Side-chain swaps in a minibinder against a putative pre-16S rRNA nuclease

The target is a putative pre-16S rRNA nuclease from unclassified Flavobacteriales.

Target sequence: MSKVIGIDYGKKRIGIAISDIDQKIAFPLITVENNKPIEILKKIIESEKVASIVVGVPINLDGSNTDATEMCFKFHLKLKKEFPKINHFVEDERLTSKLAKRFLNQSHKKKQRGNKKNVDKISASIILENFLIGLN

Starting binder sequence: GITFDELKEKLIEKIRENMLEEAAEEMIEILEKLDPDDFGVDEFEDEEKMQGVLLQVVTLLMLKKELGIEIDEEDAEILKQRVREAAR

Backbone model:
């Protein structure tokens, strides 16, 4: 009976999503600037009774890594160190549903959304939803 | 089973419980526009499964709106198919 956090980690901004307490549904929660993100996550974890954190990891379709892949994985490792009593996962963004993948790819191609707060937390909820489907 | 409208009302309660107010109202606006006749379904057995699929659909619609991308017929049919599959 605990919630799961989903994270779309970016250089400038971080999208955060949260599950319901039954870990069935993912909701967009907040987008924050990437400035001391551990402080924000600590507050959410304490107030929402979080058991797990999932970080989305963008990987090329052929399996090769990008700079974004390495950055996201590095953040995942930092979270494991900062919150050792929580379960930590990565979600391979290649494993999202065909439809979610289409929409996420469209967001990356537009780049005109660099200042769109809703996009980052929505992307985090898509990542989290895909993770929750795998738990079933 | 529960009806589509009952499902929407329960999902709205969960949205308000788990999201910040401004973002919640944006999602609710999109959710309320969904019409069960567009999906060809009326009642559901697995309430939580359908709530998850509907929120995913609404989230994807919100993303397209934020990106300024029109929903084409292919995308609309894909979304409808996901709802139909969850209803079975």
């Amino acid at each position: 009976m605990s919630k799961v956090i989903g994270i779309d980690y970016g250089k400038k901004r971080i999208g955060i999503a949260i599950s319901d307490i039954d870990q069935k549904i993912a909701f967009p929660l907040i987008t924050v600037e990437n400035n001391k993100p551990i402080e924000i996550l600590k507050k959410i974890i304490e107030s929402e009774k979080v058991a797990s954190i999932v970080v989305g990891v963008p990987i090329n379709l052929d399996g090769s890594n990008t700079d974004a892949t390495e950055m996201c994985f590095k953040f995942h490792l930092k979270l494991k160190k900062e919150f050792p009593k929580i379960n930590h996962f990565v979600e391979d963004e290649r494993l999202t549903s065909k439809l979610a993948k289409r929409f996420l790819n469209q967001s990356h191609k537009k780049k005109q959304r660099g200042n769109k707060k809703n996009v980052d937390k929505i992307s985090a909820s898509i990542i989290l939803e895909n993770f929750l489907i795998g738990l079933n | 089973g529960i009806t589509f409208d009952e499902l929407k009302e329960k999902l709205i309660e969960k949205i308000r419980e788990n999201m910040l107010e401004e973002a919640a109202e944006e999602m609710i606006e999109i959710l309320e526009k969904l019409d069960p006749d567009d999906f060809g379904v009326d009642e559901f057995e697995d309430e939580e499964k359908m709530q998850g699929v509907l929120l995913q659909v609404v989230t994807l619609l919100m993303l397209k709106k934020e990106l300024g991308i029109e929903i084409d017929e292919e995308d609309a049919e894909i979304l409808k198919q996901r709802v139909r599959e969850a209803a079975r």

All structures and binding outcomes described here are computed predictions, not measurements.

1. L60D scores about level with the starting design, which remains the baseline. In binder helix 3, L60 lies against target L99, F103 and I126, whereas aspartate reaches only L99. A charge beside such nonpolar residues would usually be costly, but new contacts from binder L63 and L67 to the same target helix may compensate.

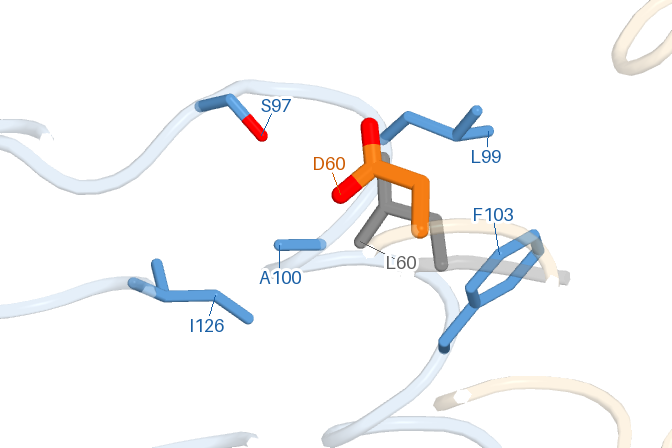
L60D near target L99, F103 and I126, with the old side chain gray, the new one orange and target residues blue. Each close-up shows one of several predicted models, with close polar atoms joined by dashes; some don't hold up in repeat predictions, and the text doesn't count them.

2. N18Y leaves the prediction essentially unchanged and is not kept. N18, in binder helix 1, hydrogen-bonds to target K3 and touches target F27. Tyrosine spreads across target K3, S19, D20 and F27 and bonds instead to the backbone of target I21. The broader contact may be offset by loss of the salt bridge between binder K14 and target D20.

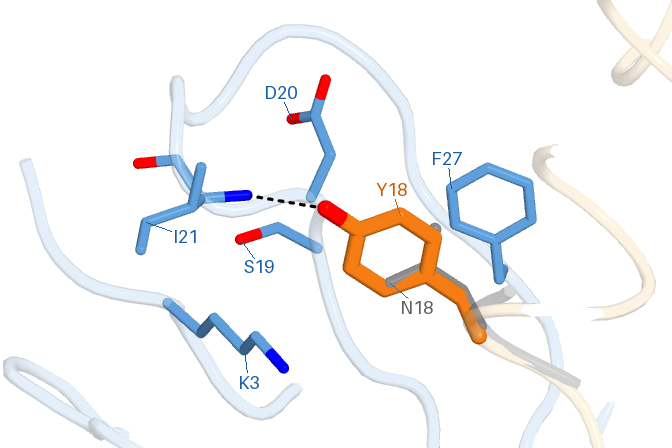
N18Y with target K3, S19, D20, I21 and F27.

3. I78M comes out neither ahead nor behind, so the baseline stands. This side chain in binder helix 4 shifts from target L99 to K98, while binder D75 picks up L99 and binder I69 and I71 reach target F103. The packing appears to be redistributed without net benefit.

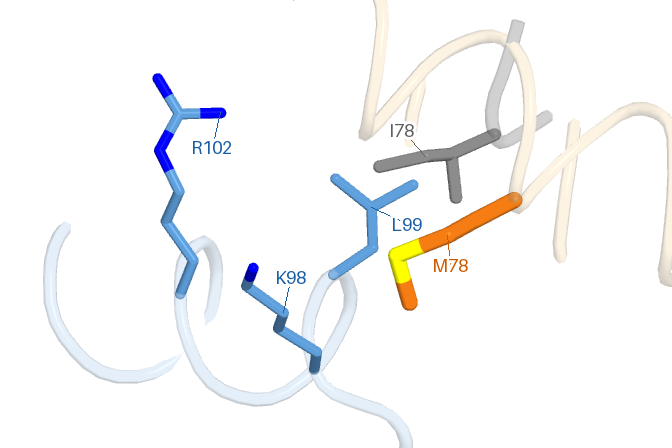
I78M beside target K98, L99 and R102.

4. I78V also ties with the baseline and is set aside. Valine is a carbon shorter than isoleucine but still meets target L99, suggesting that the extra carbon contributes little.

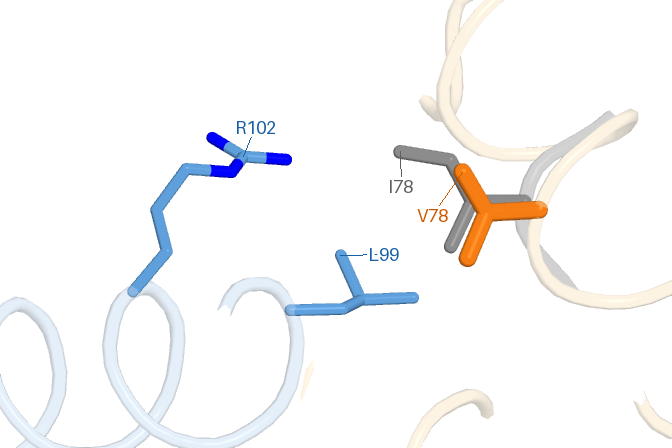
I78V beside target L99 and R102.

5. The K64L mutant is about as good a predicted binder as the baseline, which is retained. Lysine and leucine both rest against target F103 from binder helix 3. The hydrocarbon stem of lysine probably already supplies what leucine can offer the aromatic ring.

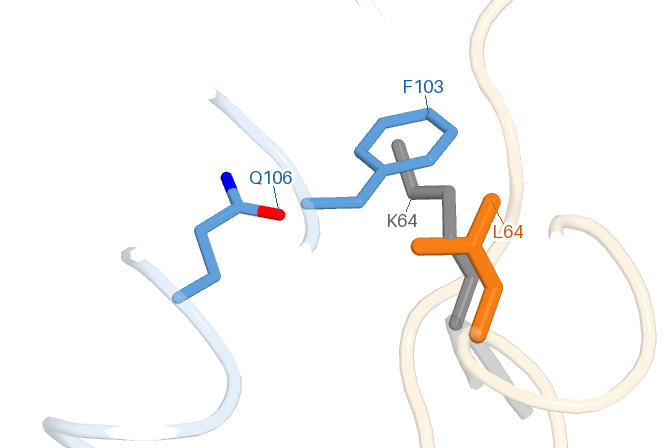
K64L with target F103 and Q106.

6. L20K comes out behind in the prediction and is dropped. This binder loop residue touches target I30 before and after the swap, so the contacts alone do not explain the decline. A branched, uncharged side chain may simply be a better neighbor for isoleucine.

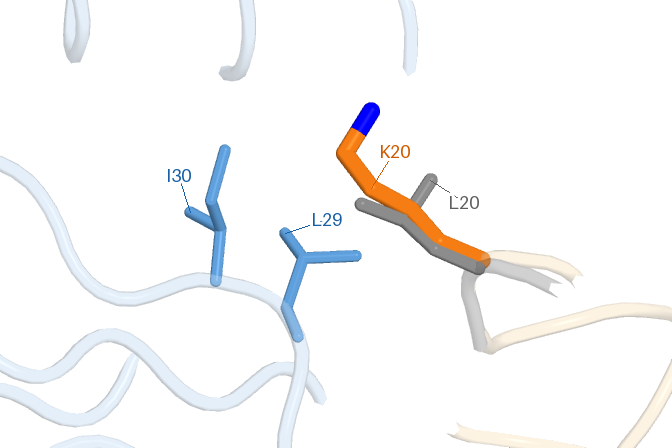
L20K next to target L29 and I30.

7. With E48N, predicted binding holds steady, and the baseline is unchanged. E48, in binder helix 3, sits near the similarly negative target D22. Asparagine removes that pairing and leans on target K24. Either the repulsion is mild or its relief is cancelled by shifts elsewhere, including lost contact between binder L60 and target I126.

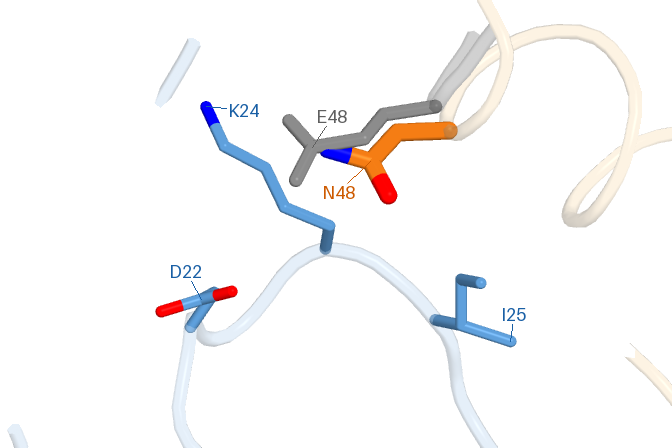
E48N near target D22, K24 and I25.

8. N18K scores far below the baseline and is discarded. Lysine still touches target F27, but the hydrogen bond to target K3 gives way to positive charges close together. Binder K14 also loses its salt bridge to target D20. Because N18Y gives up both the K3 bond and that bridge without a penalty, repulsion from K3 is the likelier cause.

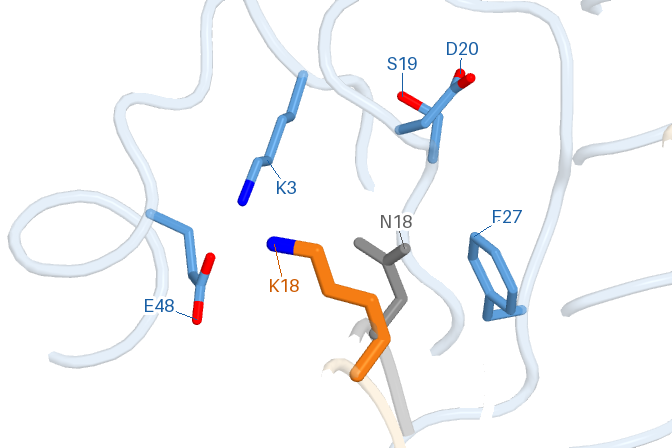
N18K among target K3, S19, D20 and F27.

9. L63Q makes little difference to the prediction and is not adopted. From binder helix 3, L63 contacts target F103, V119 and I122, of which the polar glutamine retains only I122. Binder L60 also parts from target L99 and I126. The contacts do not explain why this thinner packing is tolerated.

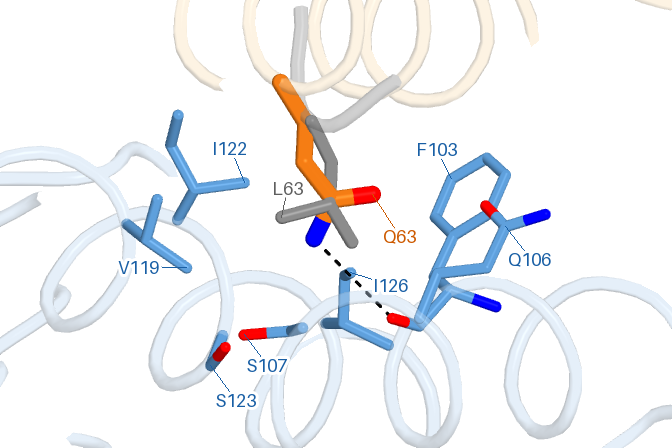
L63Q with target F103, V119, I122 and I126.

10. E66A comes out ahead in the prediction and becomes the baseline. In binder helix 3, E66 hydrogen-bonds to target N118. Alanine nestles against target N118 and V119, and its backbone forms a hydrogen bond with that of target N115. Binder L67 gains target F103 and L104, and binder E48 trades its proximity to target D22 for contact with target K24. The small side chain plausibly lets the helix settle closer, outweighing the hydrogen bonds that binder E66 and E26 no longer make to N118.

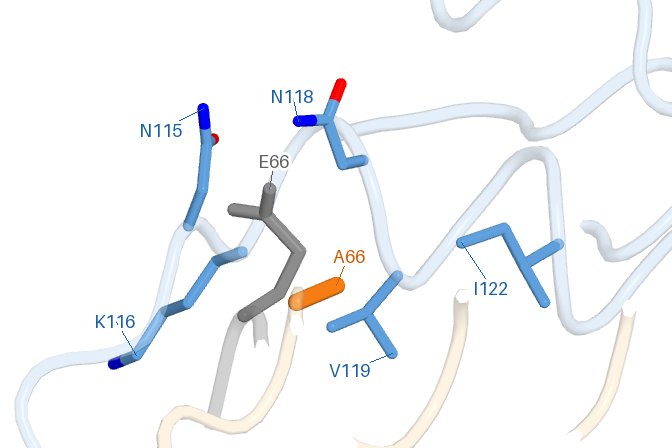
E66A near target N115, N118 and V119.

11. Adding D75M gives a poorer predicted binder than the E66A baseline, so aspartate stays. D75, in binder helix 4, forms a salt bridge with target R102 and touches target F103. Methionine contacts both but cannot pair with the charge. That loss may account for the result, together with the separation of binder A66 from target V119 and of binder L67 from target F103 and L104.

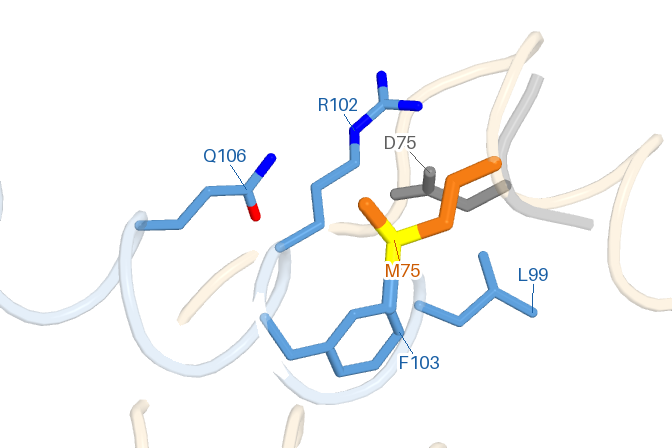
D75M with target L99, R102, F103 and Q106.

12. T59W falls far behind in the prediction and is rejected. In the baseline, T59 of binder helix 3 sits against target I126. The tryptophan cannot be placed reliably, so its contacts are unknown. One possibility is that its large ring does not fit the space threonine occupies.

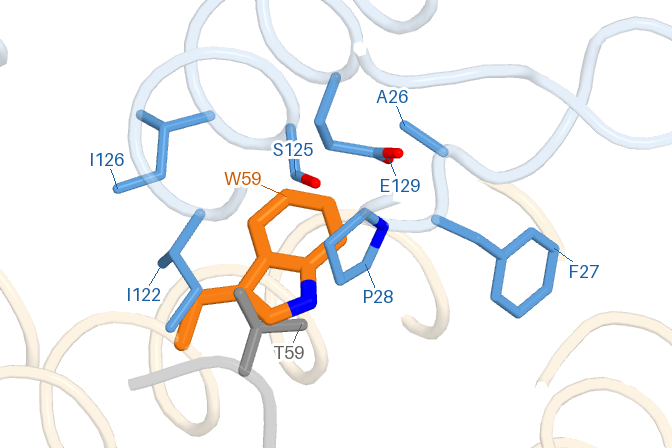
T59W amid target F27, P28, I122, S125, I126 and E129.

13. K14R is a much poorer predicted binder and is not carried forward. In binder helix 1, arginine preserves the salt bridge that lysine makes to target D20 and adds contact with target I25. Meanwhile, binder E48 comes near the like-charged D20. That repulsion or the bulkier arginine tip may contribute, although the contacts do not clearly explain so large a drop.

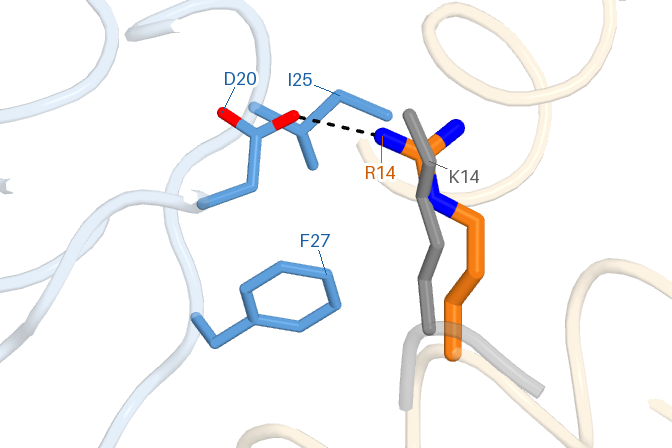
K14R beside target D20, I25 and F27.

14. The Q56Y mutant scores below the baseline, and glutamine is retained. Q56, in binder helix 3, hydrogen-bonds to target E129. Tyrosine still touches E129 but bonds to target S97. Farther along the helix, binder A66 loses its backbone bond to target N115 and its packing with target N118 and V119, suggesting that accommodating the ring unseats that end.

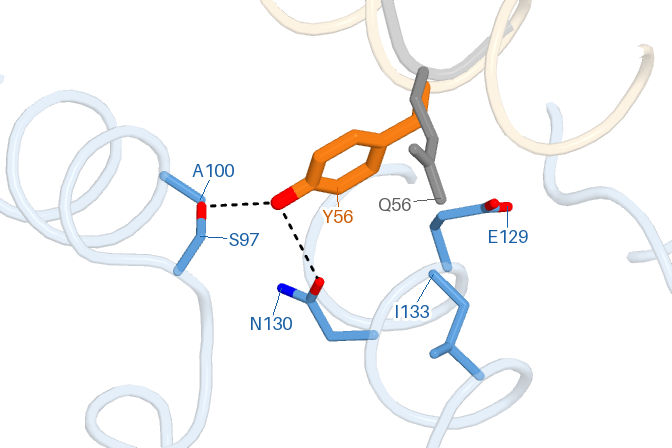
Q56Y with target S97, A100, E129 and I133.

15. L11K lands far below the baseline in the prediction and is dropped. L11, in binder helix 1, only grazes target I25, and the position of the lysine is too uncertain to interpret. With so little direct contact at stake, the leucine may matter mainly for the binder's own hydrophobic packing, which a charge could disrupt.

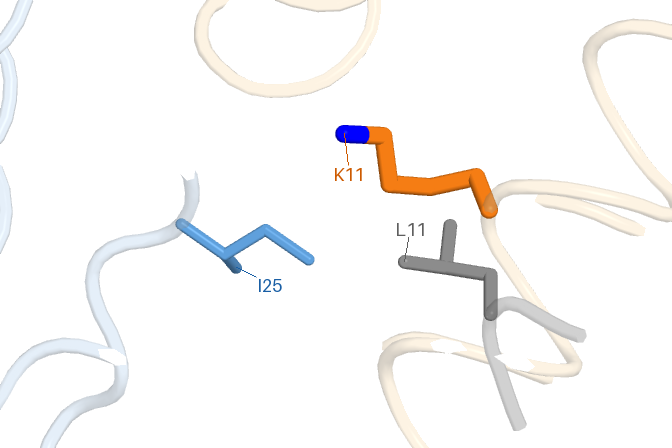
L11K near target I25.

16. I78V, now on the E66A background, again scores level with the baseline and is not kept. Isoleucine here lies at the fringe of target L99 and R102, and valine just brushes L99. Along with the earlier swaps at this helix 4 site, this suggests a peripheral position.

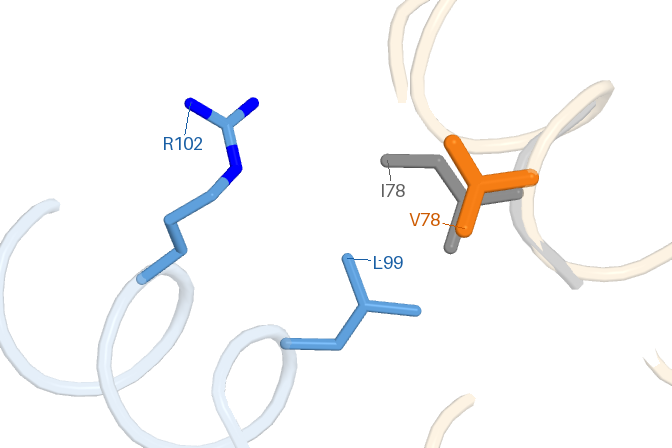
I78V with target L99 and R102.

17. L55M is a better predicted binder and joins E66A in the baseline. From binder helix 3, both leucine and methionine lie against target I25 and F27, while binder K14 regains a contact with F27 that was lost with E66A. The longer, more flexible methionine may fit this nonpolar patch more closely, though its unchanged partners leave the reason uncertain.

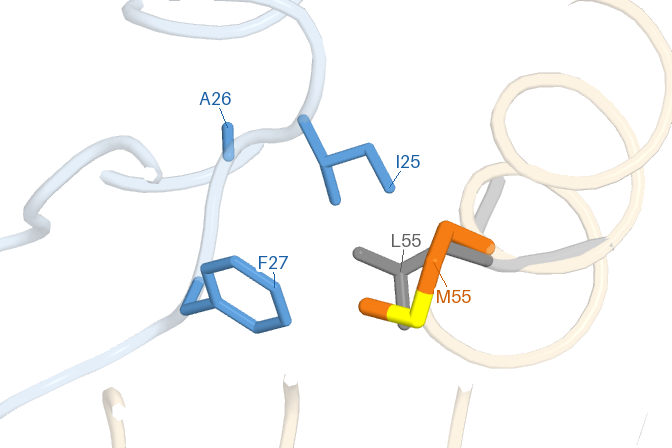
L55M against target I25, A26 and F27.

18. M19L comes out far behind this baseline in the prediction and is discarded. M19, in a binder loop, covers target F27 and P28. Leucine keeps F27 but exchanges P28 for target L29. Although binder M62 picks up P28, binder K14 loses F27 and binder L20 loses target I30. The branched side chain may displace the loop where unbranched methionine fits.

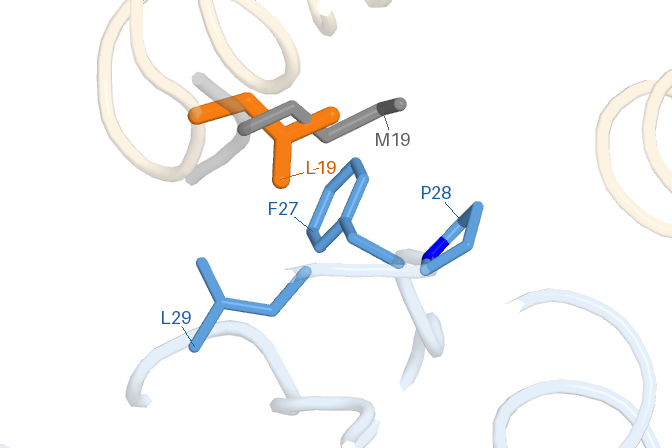
M19L with target F27, P28 and L29.

The best design overall is L55M/E66A, a far better predicted binder than the starting design, with a confidently modelled interface.

Final binder sequence: GITFDELKEKLIEKIRENMLEEAAEEMIEILEKLDPDDFGVDEFEDEEKMQGVLMQVVTLLMLKKALGIEIDEEDAEILKQRVREAAR

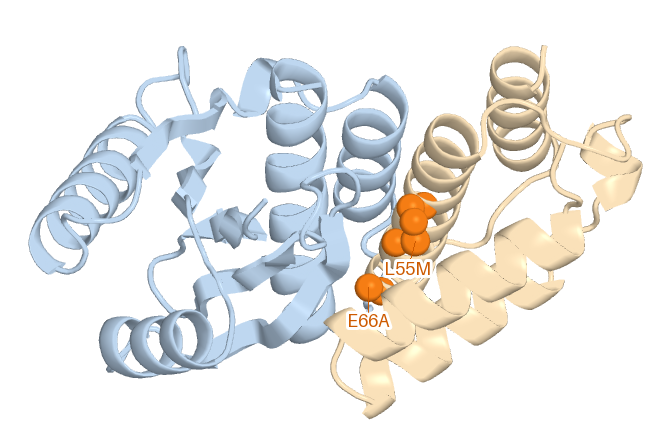
The final complex, with the target pale blue, the binder pale orange and the side chains changed by L55M/E66A as orange spheres.

The predictions favor a binder that covers two largely nonpolar areas of this target. The first, target I25, F27, P28 and I30, is met by binder I15, M19, L20, M27 and M55. Shape appears to matter here as well as hydrophobicity: methionine is preferred to leucine at binder positions 19 and 55, and leucine to lysine at 20. At the polar border, the predictions favor lysine over arginine at binder position 14, paired with target D20, and an uncharged residue at binder position 18, beside target K3.

The second area comprises the target helices bearing L99, F103, V119, I122 and I126, met mainly by binder T59, L60, M62, L63 and L67. Here the predictions favor a small alanine at binder position 66, with its backbone bonded to target N115, and glutamine at binder position 56, bonded to target E129. Aspartate is preferred to methionine at binder position 75, although its salt bridge to target R102 is absent from the final model.

Binder positions 48, 60, 63, 64 and 78 tolerate the swaps tried without gaining from them. The predictions argue against lysine at binder positions 11, 18 and 20, against large aromatic rings at 56 and 59, and against assuming that a chemically conservative swap near target F27 is harmless.